Biochemist: The target is a hemerythrin family protein from Aquificales: MIEFGSELILGIENIDKEHRTLVDMLNHTYKLLKTSDAKDKDKIAEINEFFIGNLIAYVELHLNNEEEFMKSIEYPELSSHKLVHGIFRSEIYNLLPYVERGDPKGYRQALSLSWGWLYNHIARTDKKYAVWAKKHIKF

The starting binder is: DDDDEEDKEFFKQYKAATFDFFMEFFGYDFDDEDLDKKLSEFIDKLKDFVENYDADDVEYMKPFMKLFKDFLEDLFEDQ

Structure prediction before any mutation:
């Protein structure tokens, strides 16, 4: 089980809770994969339903909430940050063929890309609006 | 200088967290030494990009995604 590292904490309570939820969903996806027989089609369908129906849907909700937060604090680089979110959305949709096939290698790719993007985005790109908010607004 | 130290700390943390991710989730599939080598090469390419360019977030994210996908393809190719 991967841990939500302290370096991922932005100091914005609702956003931090959403980031923890995303990490928990990655861990749950891994738990499903770890306990499954890759030949069990019912188990593959359960993993697909969770990954596509829950994790991807929650990513969309989270990205929208994050953009609303940045708008509410008048973050000057909101438009650039939205473009970064657009790149991630495109990458998420590119994962669907890997997941829908139920291929064990496809799940490894999808989970790895999701984690790699999420970590990098939070720790670098999201960090910038959190630092800006700390300097320019009280919350 | 403080920005340079933050980048060094980020890449150190990112490498460690990424190593732990792959060992925790897929460690049965990898040789520890091979993972560390391939991961170090990926991280070094990212560091070189960041150190040599003053890229905004969009300009950084595209090469990051490309390099990370290349790393994954190399890592999983033997499976």

Structural biologist: Every structure and outcome here comes from computational prediction of the interface, not from measurement.

Biochemist: What does F21Y+F25W+Y60R do? In the binder's first helix, Phe21 and Phe25 share the target's Ile2 and Leu111, while Tyr60, in the third, hydrogen-bonds to target Asn120.

Structural biologist: Predicted affinity falls sharply. Binder Tyr21 loses target Leu111, and Trp25 loses Ile2. Arg60 gives up the hydrogen bond and sits near the target's Arg124, so charge repulsion may contribute. The starting design remains the current lead.

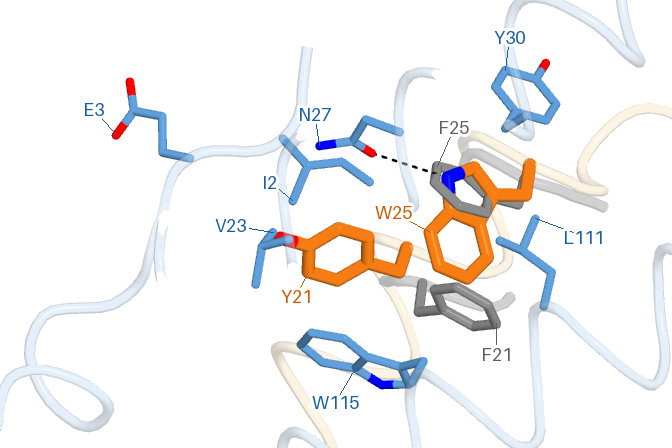
F25W and F21Y near target Ile2, Tyr30, Leu111 and Trp115, with old side chains gray, new ones orange and target residues blue. Each close-up shows one of several predicted models, with close polar atoms joined by dashes; the text follows the consensus of the predictions, so the two can differ.

Biochemist: And F25Q+K69N? Binder Phe25 lies against target Ile2, Asn27, Tyr30 and Leu111, and Lys69, in the third helix, forms a salt bridge with target Glu91.

Structural biologist: That is a large predicted loss. Gln25 retains only the target's Tyr30, and the short, neutral Asn69 cannot form the bridge. Lost hydrophobic burial and lost charge pairing could both matter.

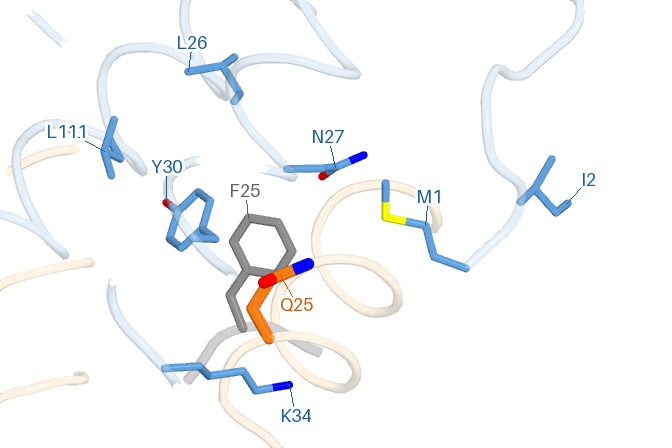
F25Q beside target Ile2, Asn27, Tyr30 and Leu111.

Biochemist: What about A17G+E24L, both in the first helix? Ala17 rests on target Trp115 and Tyr119, and Glu24 hydrogen-bonds to the backbone of target Met1.

Structural biologist: Computed binding drops steeply, and the binder cannot be placed reliably, so there are no new contacts to interpret. Glycine removes a packing methyl and tends to destabilize helices, which is one possible cause.

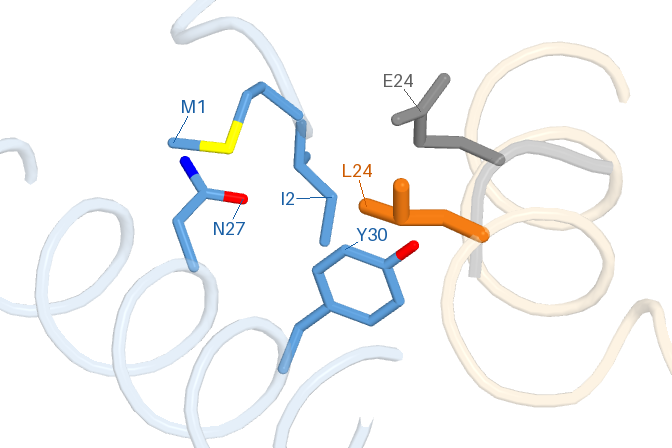
E24L near target Met1, Ile2 and Tyr30.

Biochemist: How does Y60D+F68L fare? Tyr60 touches target Asn120 and Arg124, and Phe68, further along the third helix, covers target Ser112, Leu113 and Gly116.

Structural biologist: It is predicted to bind far more weakly. Asp60 finds no stable partner, even though its charge would suit the target's Arg124, and Leu68 loses Ser112. Both replacements may be too small to cover this surface.

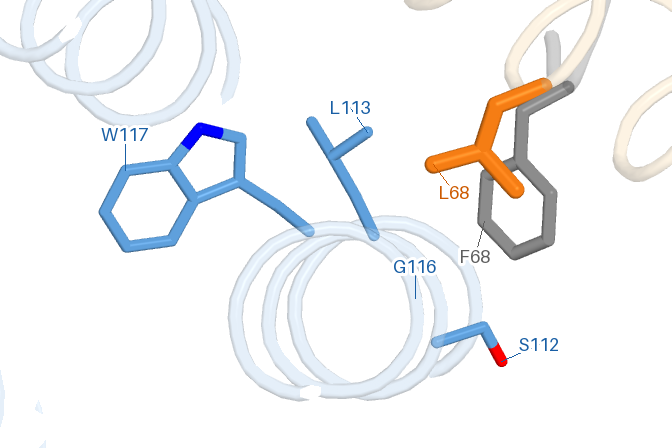
F68L over target Ser112, Leu113 and Gly116.

Biochemist: Take Q13H+A17L. In the first helix, Gln13 touches target Glu7, and Ala17 meets target Trp115 and Tyr119.

Structural biologist: Predicted affinity is much lower. His13 only grazes the target's Tyr119, and Leu17 keeps Tyr119 but loses Trp115. A bulky side chain at 17 may hold the helix away from the target.

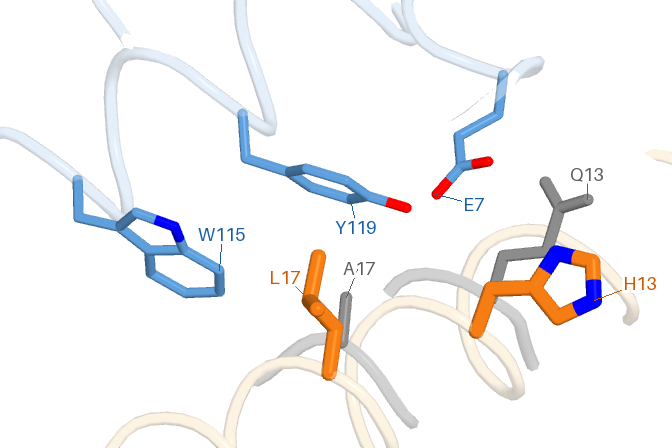
A17L and Q13H with target Glu7, Trp115 and Tyr119.

Biochemist: What happens with Y14F+E24M+E33K? Tyr14 contacts target Trp115 and Tyr119, Glu24 meets target Met1 and Ile2, and Glu33, in the second helix, has no lasting target contact.

Structural biologist: Predicted affinity increases, and this variant becomes the current lead. Phe14 lies against the target's Tyr119 and Asn120. Met24 gives up the hydrogen bonds but still rests on Met1 and Ile2, while Lys33 stays out of contact. Less polar side chains may suit these hydrophobic neighbors, though no edit can be credited alone.

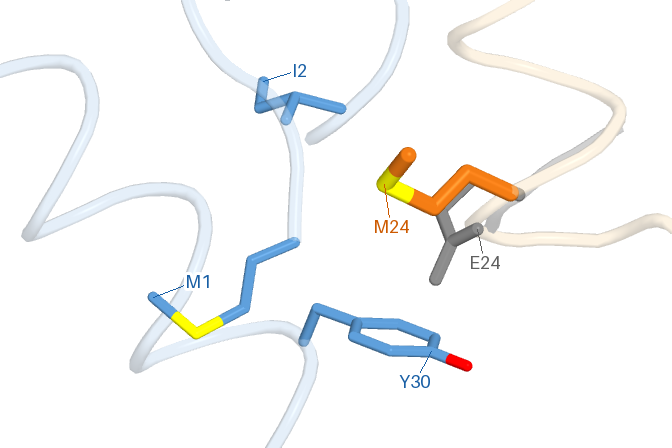
E24M beside target Met1, Ile2 and Tyr30.

Biochemist: On that background, what of F22D+F64Y? Phe22, in the first helix, touches target Ser112, and Phe64, in the third, lies over target Gly116 and Asn120.

Structural biologist: The predicted loss is large, and no trustworthy binding pose emerges. Burying an aspartate could be costly, and an added hydroxyl might crowd the close approach to the target's Gly116, but both ideas are guesses.

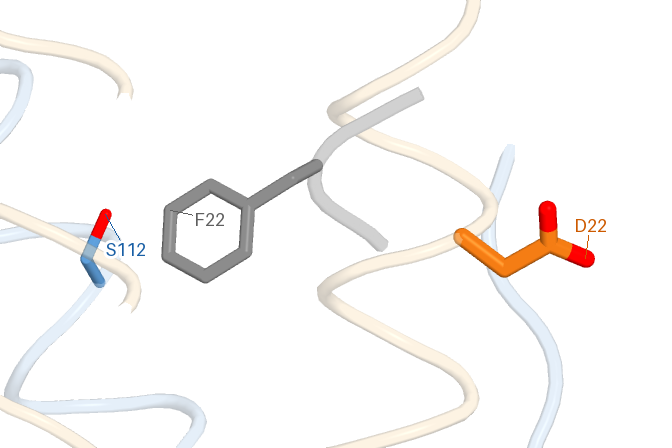
F22D near target Ser112, with the variant superimposed on the earlier design's pose.

Biochemist: And D57A+F76L+Q79R? Asp57 and Phe76 are toward opposite ends of the third helix, the former bridging to target Lys128 and the latter touching Arg108 and Gln109. Terminal Gln79 brushes target Lys105 and Arg108.

Structural biologist: Computed binding goes down a long way, and the pose is uncertain. Alanine cannot form the salt bridge, leucine offers less surface, and arginine adds positive charge near positive target residues. Any of these could contribute.

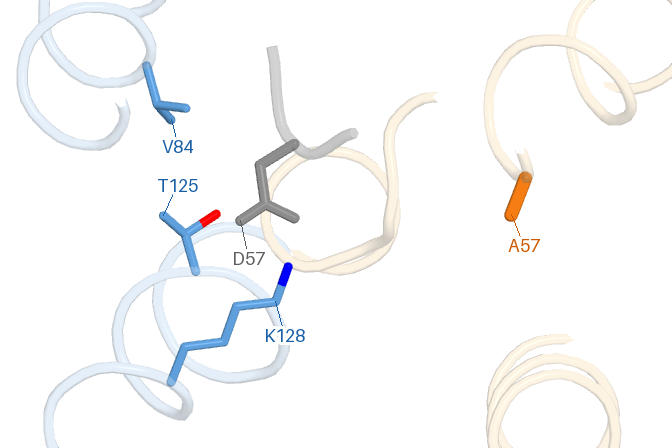
D57A near target Thr125 and Lys128, with the variant overlaid on the earlier design's pose.

Biochemist: What about F21H+Y60F? Phe21 sits among target Ile2, Leu111, Ser112 and Trp115, and Tyr60 hydrogen-bonds to target Asn120.

Structural biologist: This variant is predicted to bind much more weakly. His21 gains a hydrogen bond to the target's Tyr30 but leaves Leu111 and Ser112, and Phe60 touches only Arg124. A polar ring probably suits the greasy patch poorly, and the hydroxyl at 60 may matter too.

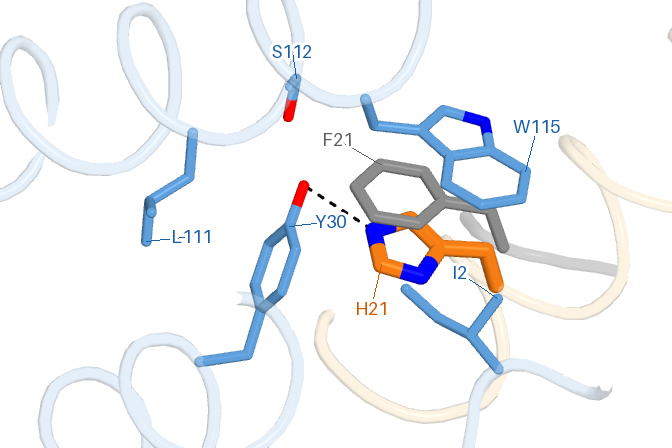
F21H among target Ile2, Tyr30, Leu111, Ser112 and Trp115.

Biochemist: How about F21Y+Q79E? Phe21 occupies that same patch, and Gln79 is only loosely in touch with target Lys105 and Arg108.

Structural biologist: Predicted affinity decreases greatly. Tyr21 hydrogen-bonds to the backbone of target Leu111 and reaches Leu26 but loses Ser112, while Glu79 has no steady partner. Since Gln79 touches so little, I suspect the hydroxyl, whose new bond may not repay the cost of burying it.

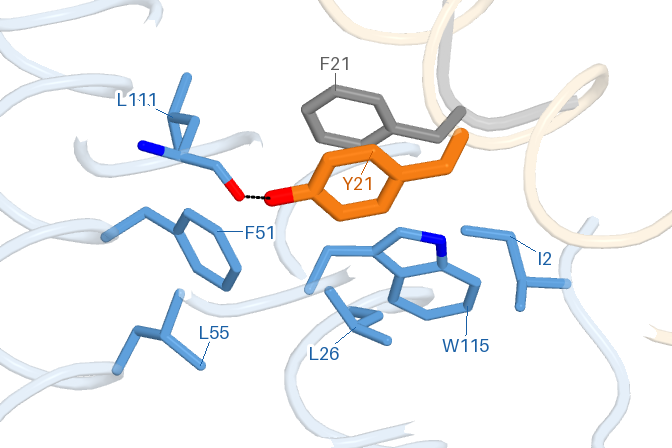
F21Y near target Ile2, Leu26, Leu111 and Trp115, with the old binder superimposed on the new pose.

Biochemist: What does D20K+P63V do? Neither Asp20, in the first helix, nor Pro63, in the third, has a steady target contact.

Structural biologist: It brings a predicted gain and becomes the current lead. Neither new residue holds a target contact either, so the contacts don't explain it. Replacing proline might steady the helix, and lysine offsets some of the binder's negative charge.

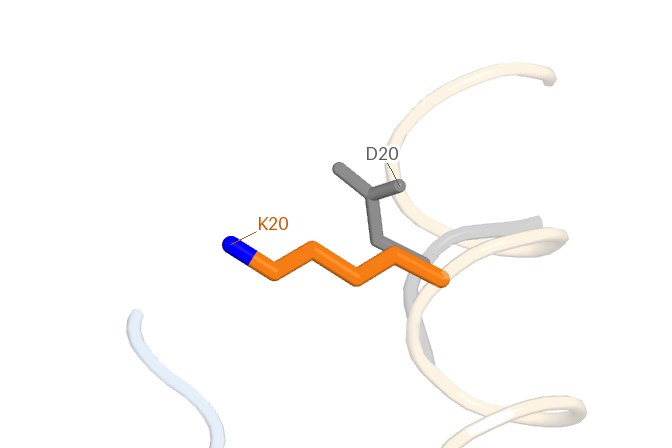
D20K, with no target residue close enough to be drawn.

Biochemist: From there, what about Q13L+F25I+F68Y? Gln13 touches target Glu7, Phe25 now meets target Ile2 and Tyr30, and Phe68 covers target Ser112, Leu113 and Gly116.

Structural biologist: Predicted affinity is essentially unchanged, so the current lead stays. Leu13 keeps the target's Glu7, and Ile25 trades Ile2 for Arg108 and Leu111. Tyr68 preserves the ring's contacts and hydrogen-bonds to the Ser112 backbone. A hydrophobe at 25 and an aromatic at 68 may suffice, unless opposing effects cancel.

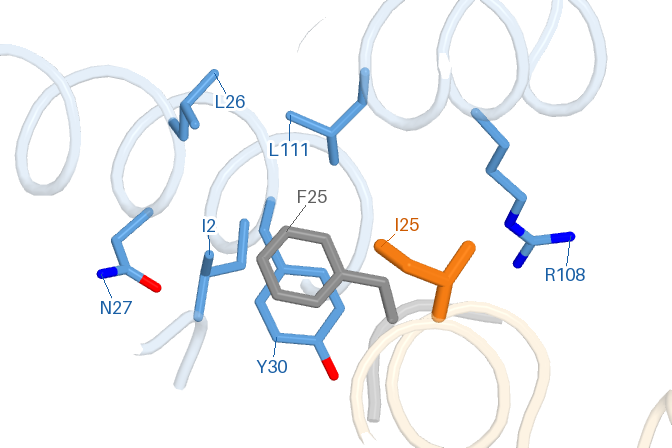
F25I near target Ile2, Tyr30, Arg108 and Leu111.

Biochemist: And F10L+F21W? Phe10, early in the first helix, spans target Tyr119, Asn120, Ala123 and Arg124. Phe21 contacts target Ile2, Ser112 and Trp115.

Structural biologist: Computed binding goes down. Leu10 loses the target's Asn120 and Ala123, while Trp21 adds Tyr30 and Leu111. The extra contacts may fail to offset the smaller residue at 10, or tryptophan may itself fit less well.

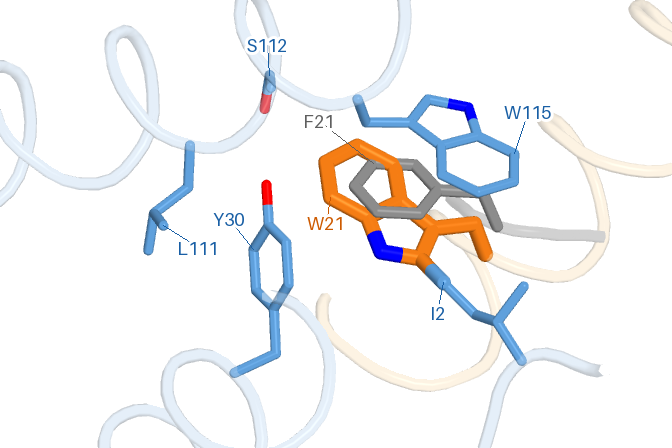
F21W among target Ile2, Tyr30, Leu111, Ser112 and Trp115.

Biochemist: What comes of F22Y+F68N? Both phenylalanines touch target Ser112, and Phe68 also covers Leu113 and Gly116.

Structural biologist: The variant is predicted to bind more weakly. Both new residues hydrogen-bond to the target's Ser112, but the rings' packing is gone. Those bonds probably cannot replace broad contact over the exposed helix surface at Gly116.

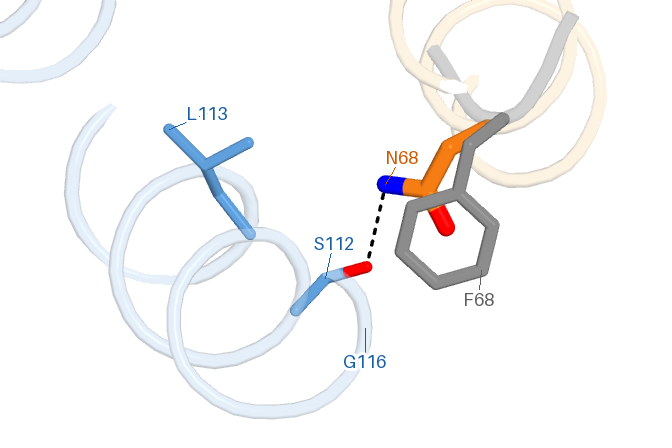
F68N over target Ser112, Leu113 and Gly116.

Biochemist: Consider A17V+F26Y, in the first helix. Ala17 rests on target Trp115 and Tyr119, and Phe26 on target Arg108.

Structural biologist: Predicted affinity is lower. Both new residues keep the same partners, so the contacts give no explanation. Valine's branching could be awkward in a tight helical position.

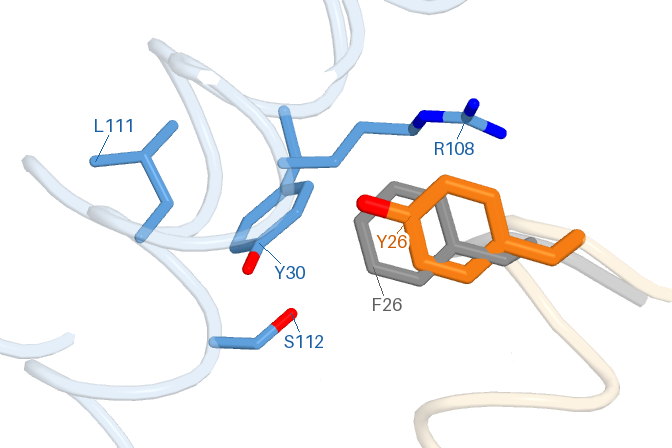
F26Y near target Tyr30, Arg108 and Ser112.

Biochemist: What about F10W+L72M+Q79Y? Phe10 spans target Tyr119, Asn120, Ala123 and Arg124. Leu72, in the third helix, meets target Ser112 and Leu113, and Gln79 skims target Arg108.

Structural biologist: That gives a predicted loss. Trp10 and Met72 retain their partners, and Tyr79 makes no lasting contact. The cause is unclear, though the original shapes may simply fit better.

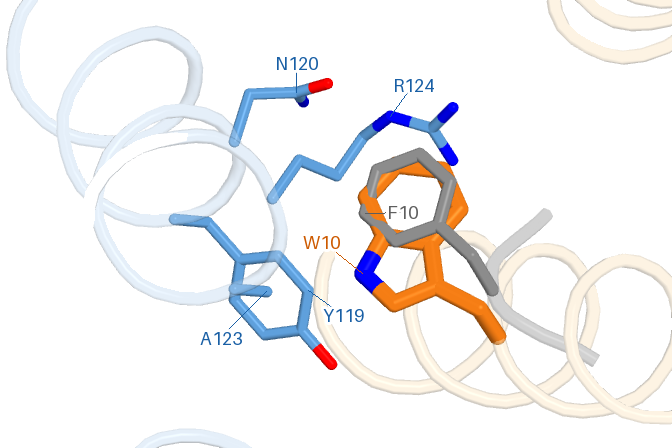
F10W against target Tyr119, Asn120, Ala123 and Arg124.

Biochemist: And F25Y+F26L? Phe25 touches target Ile2 and Tyr30, and Phe26 lies against target Arg108.

Structural biologist: Predicted affinity decreases. Tyr25 keeps its partners and hydrogen-bonds to the backbone of target Met1, but binder Met24 loses Ile2, and Leu26 only grazes Arg108. A flat ring may suit that arginine better than leucine does.

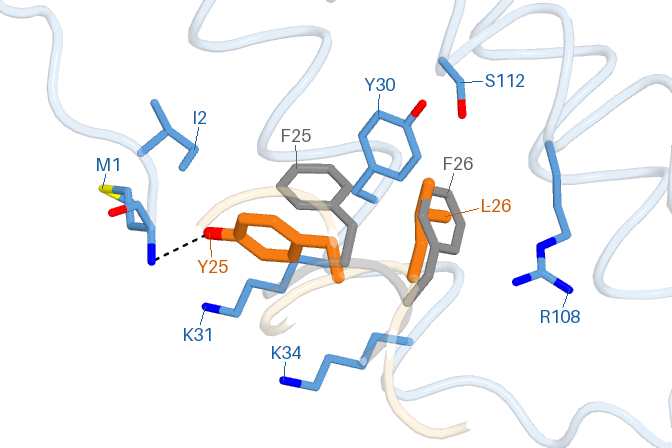
F25Y and F26L near target Met1, Ile2, Tyr30 and Arg108.

Biochemist: How does F64D+F76N fare? Phe64 covers target Gly116 and Asn120, and Phe76 rests on target Arg108.

Structural biologist: Computed binding falls sharply, with no dependable pose. Replacing both rings with small polar groups plausibly strips hydrophobic surface from the third helix.

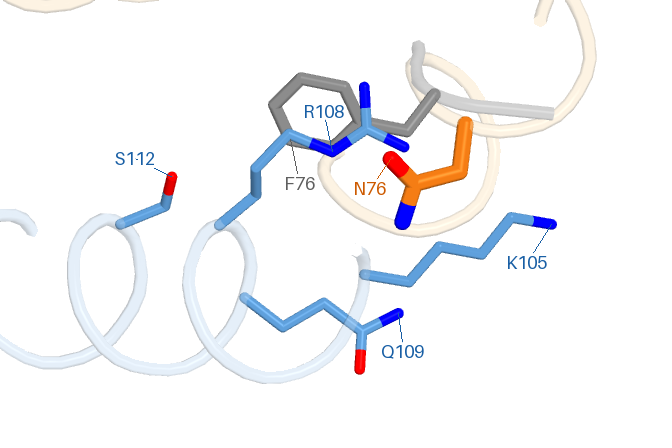
F76N near target Arg108 and Gln109, with the variant superimposed on the earlier design's pose.

Biochemist: Which design comes out best overall?

Structural biologist: The one carrying Y14F+D20K+E24M+E33K+P63V. It is predicted to bind more tightly than the start, with a confidently modelled interface: DDDDEEDKEFFKQFKAATFKFFMMFFGYDFDDKDLDKKLSEFIDKLKDFVENYDADDVEYMKVFMKLFKDFLEDLFEDQ

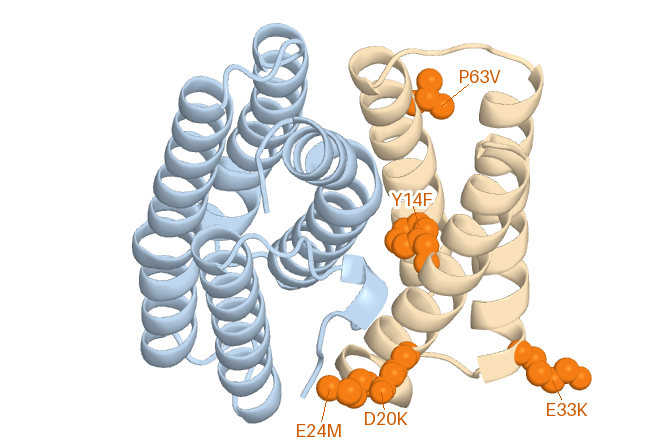
The final complex, with the target pale blue, the binder pale orange and side chains that differ from the start as orange spheres.

Biochemist: What does this target want from a binder?

Structural biologist: The predictions favor two helices presenting a largely aromatic face to the target helix that runs from Arg108 to Arg124. Edits always come in groups, so individual preferences are inferences.

On the binder's first helix, the predictions favor phenylalanine at 10, 21, 22 and 26, alanine at 17 against target Trp115 and Tyr119, and a hydrophobe at 25, where isoleucine appears tolerated. Phe14 and Met24 arrive together in a predicted gain. On the third, they favor Phe64 and an aromatic at 68 over target Gly116, Tyr60 bonded to Asn120, and Phe76 against Arg108, with Met61, Met65 and Leu72 extending the hydrophobic face. Salt bridges flank it, from binder Asp7, Asp57 and Lys69 to target Arg124, Lys128 and Glu91, respectively.

They argue against swapping the central rings for small polar or charged residues, resizing Ala17, and trading packing for a hydrogen bond. Positions outside the interface, such as 20 and 63, are also worth exploring, since predicted affinity can rise without new contacts.